Designing a helical minibinder against a DUF4168 protein

This site poses a problem of mixed chemistry: greasy side chains, which favor burial, lie among polar and charged ones, which need water or a hydrogen-bonding partner. The target is a DUF4168 domain-containing protein from Saccharospirillum sp., and the binder is a 91-residue miniprotein that meets it with two helices.

Target sequence: MSHLKWLVTGLTLVVAAALSPAMAEDGAANVDDAQLEQFAAALTDVRDLGNEYSEQIASAESQEEARELQQEAQVEMVAAVEDTGMTVAEYNQIAEQMSQSPELMERVQTMLQ

Starting binder: SKKEKLKEELEYLKFMLRVFIEIIMNFQERMAKKFEKLEEKLKKAKNEEEAEEIEEEMEELMERFQKKLQIFLEILQMMQEQFRAVKEALQ

Predicted structure:
Amino acid sequence: MSHLKWLVTGLTLVVAAALSPAMAEDGAANVDDAQLEQFAAALTDVRDLGNEYSEQIASAESQEEARELQQEAQVEMVAAVEDTGMTVAEYNQIAEQMSQSPELMERVQTMLQ
Amino acid sequence: SKKEKLKEELEYLKFMLRVFIEIIMNFQERMAKKFEKLEEKLKKAKNEEEAEEIEEEMEELMERFQKKLQIFLEILQMMQEQFRAVKEALQ
């Protein structure tokens, strides 16, 4: 049964490698509390939507249905970000800074409580 | 401008990729928990017949997991191809 752990580790490595070159950008900036509160609210909504759509995509009967569900999820998630008053670009910038700053990560986690 | 529209599209694709990867990781975590529960049941099996039933359930779950994971990975590959195409167009 150890192959389950290998599968999880293997997928994590593939996904991380696919993102690393695309996400390497300069972006050290201070984020004020108001903007970070918008980000935390958006992150909460995006994660809730992600959990819901993960179940639906996993239950899809065809590749076409899964693709349609993925596209629907993305439309709703963009709307969730914009409903907080942020653009997708601003969301991406904060998400990138979070990956580079343990202090920023902790601030966001405190807001998610 | 055309370059500004491509930059905006790239940001949209970054967001989509980031979120879809989290969706895949969530799916993997849920499946890992289901396997863990079946492993615990197997340890408590009362006899060989019950153990064989649990092992068969694990095999069926693994087959379903692999099939569904393939669907997620094919969508991810399509999204990655879109991202690379836009990024190259910006050069």
């Amino acid at each position: 049964m150890s192959h389950l752990k290998w599968l999880v580790t293997g997928l994590t490595l593939v996904v991380a490698a696919a993102l690393s070159p695309a996400m390497a950008e300069d972006g050290a900036a201070n984020v004020d509390d108001a903007q970070l509160e918008q980000f935390a609210a958006a992150l909460t909504d995006v994660r809730d939507l992600g959990n819901e759509y993960s179940e639906q995509i996993a239950s899809a009967e065809s590749q076409e249905e899964a693709r349609e569900l993925q596209q629907e999820a993305q439309v709703e998630m963009v709307a969730a970000v914009e409903d907080t008053g942020m653009t997708v670009a601003e969301y991406n910038q904060i998400a990138e800074q979070m990956s580079q700053s343990p202090e920023l990560m902790e601030r966001v986690q405190t807001m998610l409580q | 401008s055309k370059k500004e529209k491509l930059k905006e599209e790239l940001e949209y694709l970054k967001f989509m990729l980031r979120v879809f990867i989290e969706i895949i990781m969530n799916f993997q975590e849920r499946m890992a928990k289901k396997f863990e529960k079946l492993e615990e049941k197997l340890k408590k099996a009362k006899n060989e017949e019950e153990a064989e039933e649990i092992e068969e359930e694990m095999e069926e779950l693994m087959e379903r997991f692999q099939k569904k994971l393939q669907i997620f990975l094919e969508i991810l590959q399509m999204m990655q191809e879109q991202f690379r195409a836009v990024k190259e167009a910006l050069q």

All structures and outcomes here are computed, so every statement about binding is a prediction rather than a measurement. Each variant is built on and compared with the template, the best design so far. Changes are always in the binder, and target residues are identified as such.

1. What do F27W in helix 1 and M79F in helix 2 do? Prediction: The variant is expected to be a weaker binder. Phe27 rests against the target's Ala58, which the bulkier tryptophan only grazes. Phe79 meets target Gln70 more fully than methionine does, but binder Asn26 loses its hydrogen bond to target Asn51. Neither change is kept.

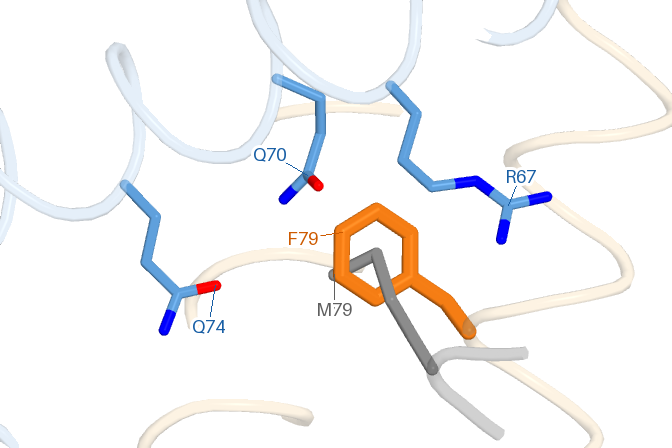
M79F near target Arg67, Gln70 and Gln74, with the old side chain gray, the new one orange and target residues blue. Throughout, dashed lines are the polar contacts of just the one model drawn; the discussion ignores those that don't recur across predictions.

2. How do E11Q and I23M, both in helix 1, fare? Prediction: The modelled interface improves. Gln11 preserves glutamate's hydrogen bonds to target Asn92 without the charge. Met23 stays against target Gly50 and Ser54, trades Met77 for Tyr53 and adds a backbone hydrogen bond to Ser54. Its flexible, unbranched chain may fit better than isoleucine, though the credit cannot be divided. Both changes enter the template.

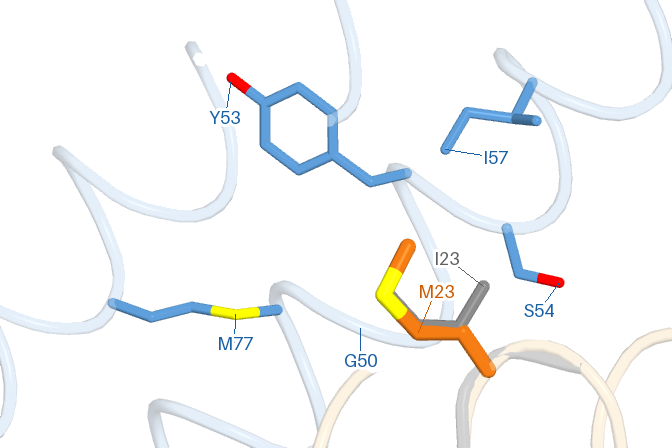
I23M among target Gly50, Tyr53, Ser54 and Met77.

3. What follows from F15Q and I21F in helix 1? Prediction: The effect is strongly negative, and no reliable binding arrangement emerges. In the template, Phe15 nestles among the target's Val46, Met77, Val78, Val81, Val88 and Tyr91, while Ile21 touches target Val15 and Leu19. Polar glutamine probably suits that greasy pocket poorly, although Phe21 may contribute. The template stands.

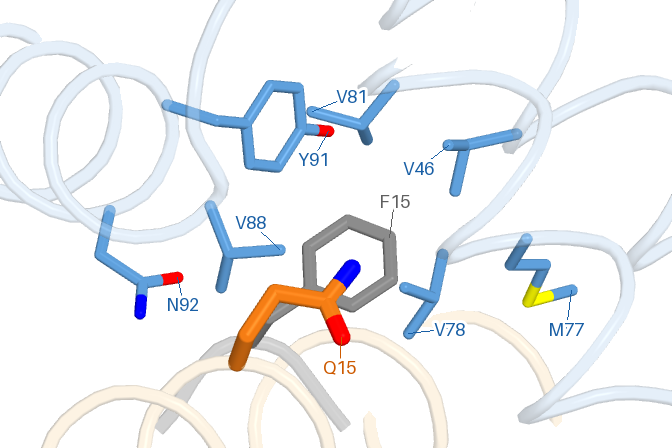
F15Q with target Val46, Met77, Val81, Val88 and Tyr91.

4. What about M79F with K87Y, both in helix 2? Prediction: This variant comes out behind and is dropped. Phe79 touches target Gln70 just as methionine does, and Tyr87, like lysine, hardly reaches target Ala22. The rings find no new partners, while binder Asn26 and Arg30 lose packing against the target.

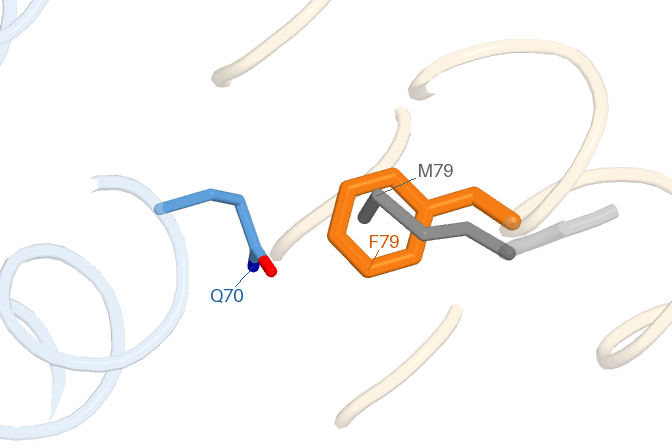
M79F beside target Gln70.

5. Do R30Y and F35I in helix 1 shift the balance? Prediction: The result is about even, so the template stays. Tyr30 gives up arginine's hydrogen bond to target Ser54 and its packing on Glu55. Ile35 brushes target Leu4, whereas phenylalanine lies against Val8. A new salt bridge from binder Glu22 to target Arg47 may offset these losses.

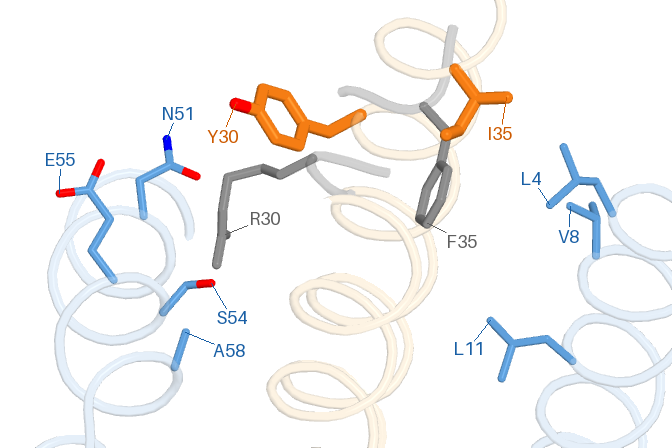
R30Y and F35I with target Leu4, Val8, Ser54 and Glu55.

6. What happens with F15W and E22Y in helix 1? Prediction: The modelled interface deteriorates sharply. Trp15 gains the target's polar Gln74 and Asn92 but loses Val46 and Val81, suggesting that the larger ring sits less well in the pocket. Tyr22 reaches target Arg47, where glutamate has no steady partner. Both changes are discarded.

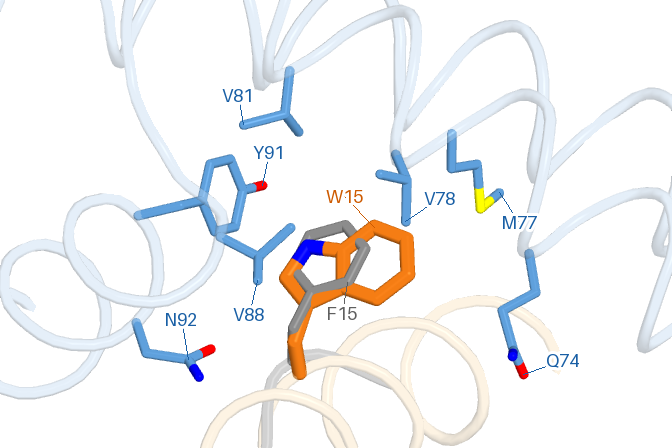
F15W among target Gln74, Met77, Val81, Tyr91 and Asn92.

7. How does helix 2 take F72M and E74Y? Prediction: The variant is roughly level with the template, which remains. Met72 keeps target Ala58 but loses phenylalanine's contacts with Ser54 and Ile57. Tyr74 leans on target Gln63 as glutamate does. Binder Phe20 picks up target Ile57, perhaps compensating.

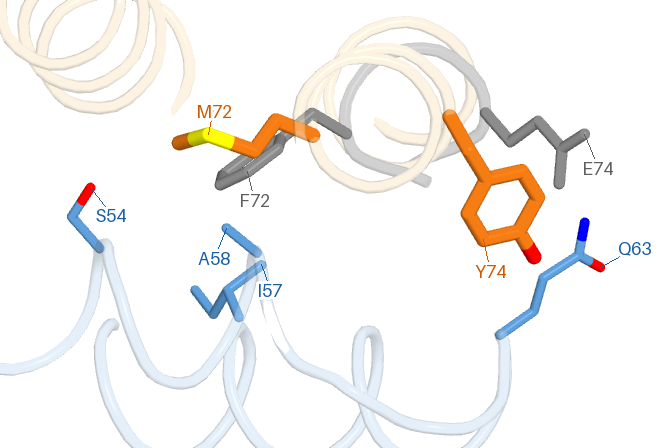
F72M and E74Y with target Ser54, Ile57, Ala58 and Gln63.

8. What comes of F35Q in helix 1 and F65Y in helix 2? Prediction: The variant is expected to be a stronger binder. Gln35 lies against target Leu4 instead of phenylalanine's partner, Val8. Tyr65 settles on target Leu7, whereas Phe65 only skims Leu11. The more polar pair may suit a partly exposed edge near the target's N-terminus. Both are carried forward.

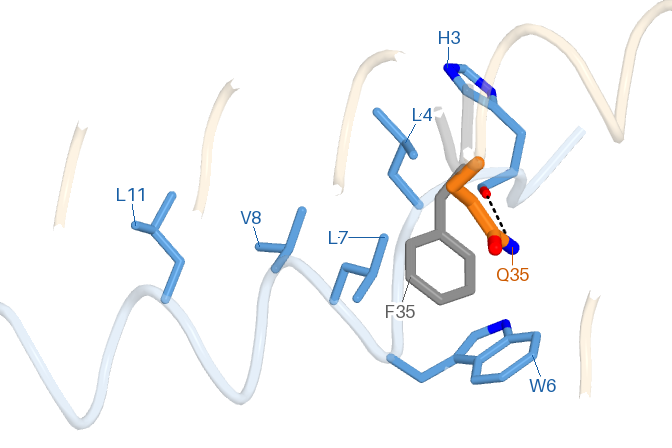
F35Q near target Leu4, Leu7 and Val8.

9. Do L10A and Y12Q in helix 1 matter? Prediction: Little changes, and the template is retained. Neither leucine nor alanine at position 10 has a lasting target contact. Gln12 keeps tyrosine's contact with target Val78 but loses Val88, so a ring seems dispensable here.

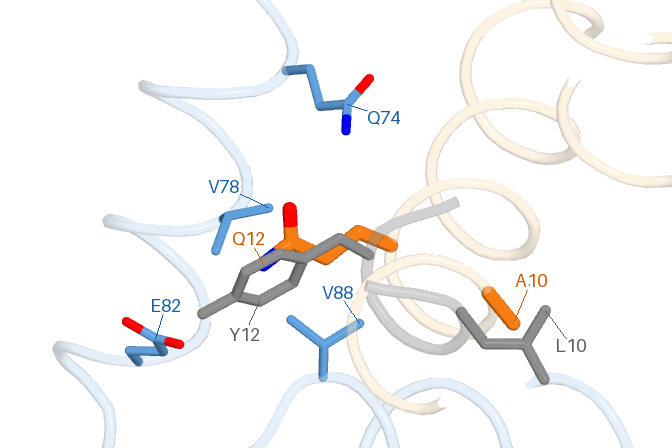
Y12Q and L10A with target Val78, Glu82 and Val88.

10. What is the effect of K68T and K87A in helix 2? Prediction: The variant falls far behind and is set aside. Lys68 donates hydrogen bonds to the target backbone at Ala58 and Ala60, while the shorter threonine only packs against Ala58. Ala87 removes just a glancing contact with target Ala22, making position 68 the likelier cause.

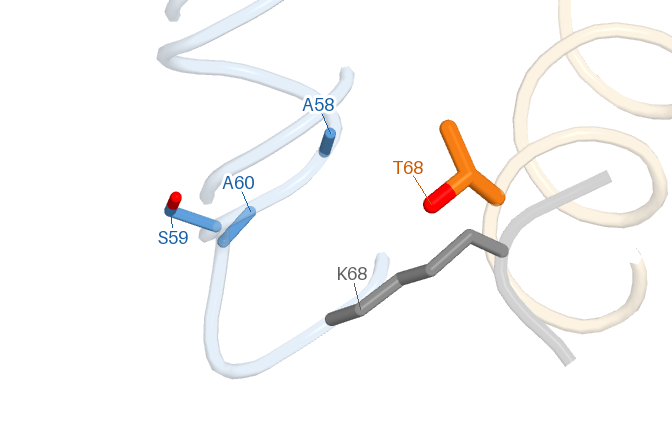
K68T beside target Ala58, Ser59 and Ala60.

11. Where do Y12M and F15T in helix 1 lead? Prediction: The effect is heavily negative, with no dependable model of the complex. The template keeps Tyr12, against target Val78 and Val88, and Phe15, in the hydrophobic pocket. Since position 12 tolerates glutamine, the small, polar Thr15 is the more plausible source of trouble.

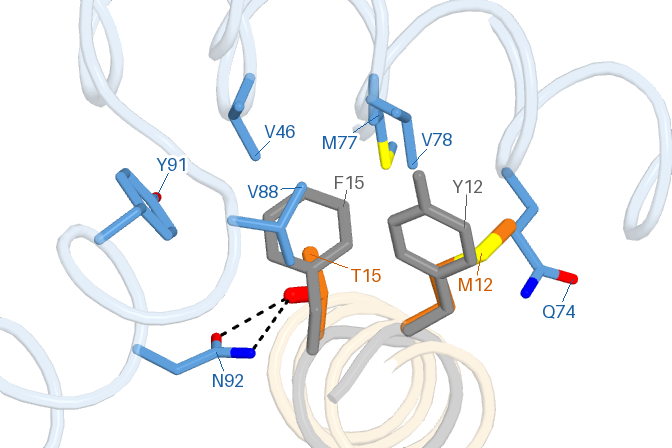
F15T and Y12M with target Met77, Val78, Val88 and Tyr91.

12. And F15V with E22D, also in helix 1? Prediction: A much weaker binder is expected, so neither is adopted. Of phenylalanine's target partners, Val15 retains only Tyr91. Asp22, like glutamate, makes no steady contact. Valine is hydrophobic but small, suggesting that the pocket needs filling as well as nonpolar chemistry.

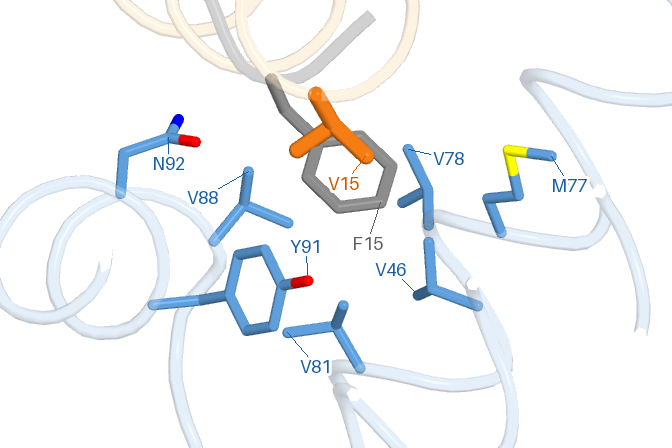
F15V with target Val46, Met77, Val88 and Tyr91.

13. What do I21P in helix 1 and E74N in helix 2 bring? Prediction: The variant comes out ahead and becomes the template. Asn74 exchanges glutamate's salt bridge with target Arg67 for a hydrogen bond to Gln63, which may suit its short amide. Position 21 has no stable target contact before or after. Proline usually strains or bends a helix, and the contacts do not explain its role.

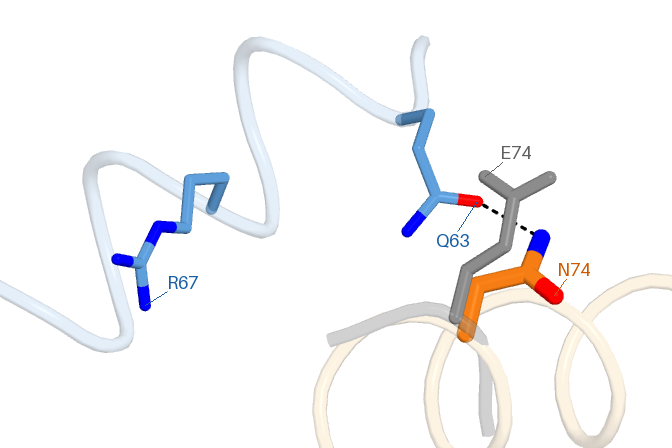
E74N beside target Gln63 and Arg67.

14. How do M16Y in helix 1 and K68M in helix 2 perform? Prediction: The modelled interface deteriorates greatly, and the template holds. Tyr16 adds target Val78 to methionine's contact with Gln74. Met68 still touches target Ala58 but cannot make lysine's hydrogen bond to its backbone. As with threonine, the missing amino group is a likely cause, though neither is tested alone.

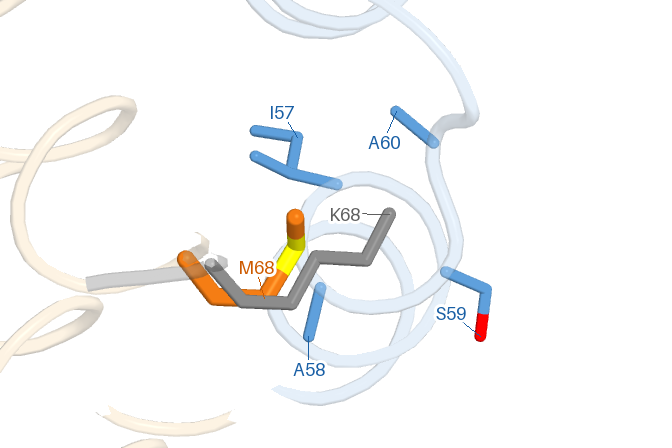
K68M near target Ile57, Ala58 and Ala60.

15. What about P21I in helix 1 with I71H in helix 2? Prediction: The effect is negative, and neither is kept. Restored Ile21 touches target Val15 and Leu19. Ile71 lies against target Gln63, while histidine hydrogen-bonds to Gln63 and the Ala60 backbone. These gains may be outweighed as binder Met23 and Asn26 lose hydrogen bonds to target Ser54 and Asn51, respectively.

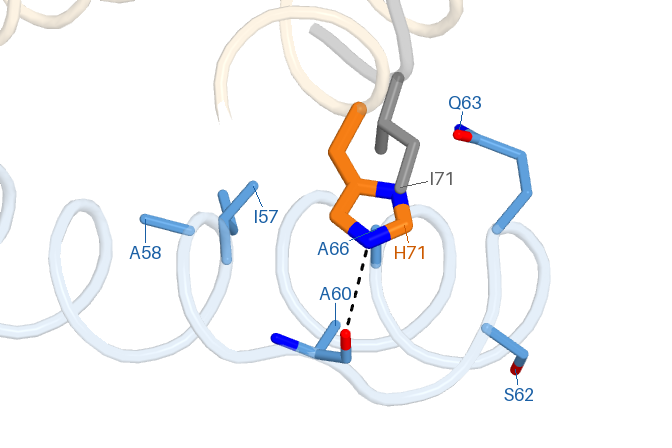
I71H among target Ala60, Ser62, Gln63 and Ala66.

16. What results from M23R in helix 1 and M79F in helix 2? Prediction: The variant lands far behind, without a trustworthy docked structure, and is dropped. Met23 fits against the target's Gly50, Tyr53 and Ser54, where a bulky charge is probably hard to accommodate. Phe79, replacing a methionine beside target Gln70, appears in earlier unfavorable variants and may share responsibility.

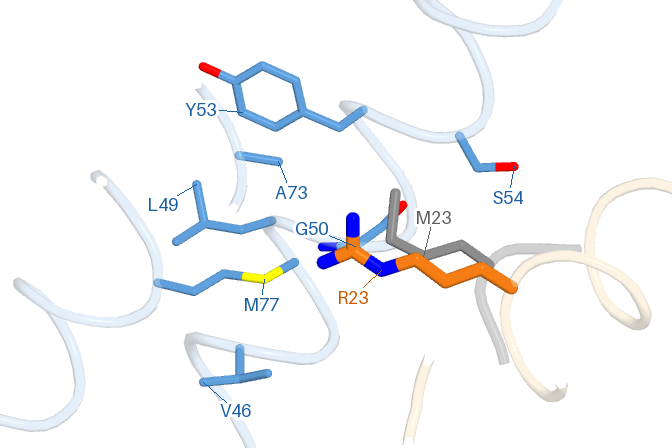
M23R, laid onto the earlier design's pose, near target Gly50, Tyr53 and Ser54.

17. Do R18Y in helix 1 and Q82F in helix 2 make a difference? Prediction: Essentially none, and the template is unchanged. Tyr18 trades arginine's salt bridge with target Glu96 for broader packing, including target Leu19 and Met23. Phe82 loses glutamine's hydrogen bond to target Arg67. Binder Lys14 takes over the bridge to Glu96, possibly evening things out.

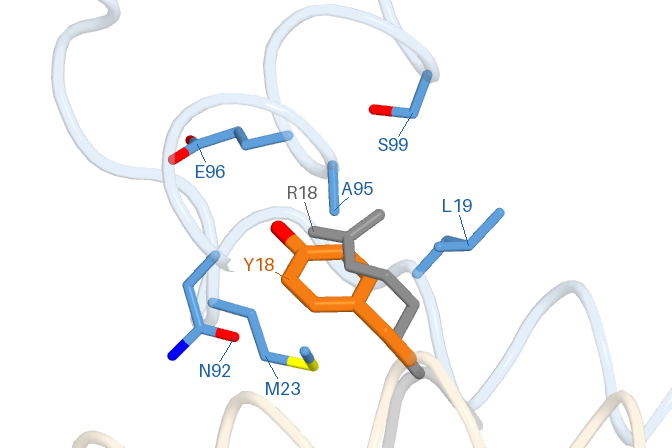
R18Y among target Leu19, Met23, Asn92, Ala95 and Glu96.

18. How do N26Y and Q35M in helix 1 compare? Prediction: The variant about matches the template and does not replace it. Tyr26 hydrogen-bonds to target Glu55 in place of asparagine's partners, Asn51 and Ser54, while still packing on both. Met35 touches target Leu4 as glutamine does. The exchanges appear comparable.

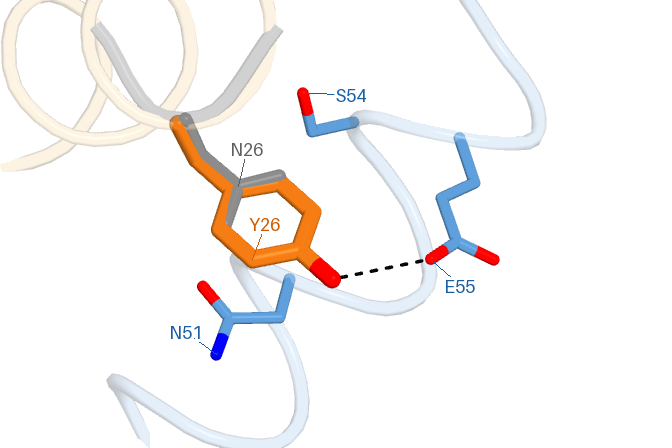
N26Y beside target Asn51, Ser54 and Glu55.

19. What do Q28R in helix 1 and F72L in helix 2 yield? Prediction: The variant is expected to bind more weakly and is not taken up. Arg28 contacts target Val8 instead of glutamine's partner, Leu11. Leu72 keeps target Ile57 and Ala58 but loses Ser54. Methionine loses that contact too with little effect, so this loss alone seems an insufficient explanation.

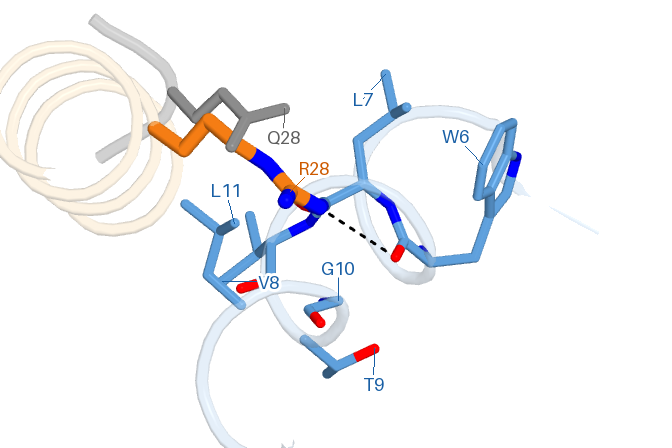
Q28R near target Val8 and Leu11.

The best design overall is variant 13, carrying E11Q, I21P, I23M, F35Q, F65Y and E74N. It comes out far ahead of the start in the prediction, with a confidently modelled interface.

Final binder: SKKEKLKEELQYLKFMLRVFPEMIMNFQERMAKKQEKLEEKLKKAKNEEEAEEIEEEMEELMERYQKKLQIFLNILQMMQEQFRAVKEALQ

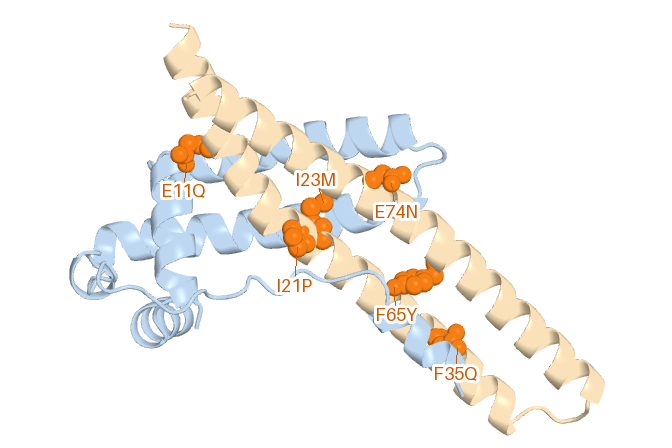
The final complex, with the target pale blue, the binder pale orange and side chains that differ from the start as orange spheres.

What does this target want from a binder? With the caution that every change is tested in a pair, the predictions favor phenylalanine at binder position 15, filling the pocket around target Met77, Val88 and Tyr91. They also favor flexible, uncharged Met23 against target Gly50 and Tyr53, and Lys68 donating a hydrogen bond to the target backbone at Ala58.

Around these anchors, the favored binder has amides at 11 and 74 to pair with target Asn92 and Gln63, and Gln35 and Tyr65 beside the target's N-terminal helix. Positions 12, 18, 26 and 30 appear more forgiving. The predictions argue against smaller, larger or polar residues at 15, arginine at 23, loss of the amino group at 68 and phenylalanine at 79.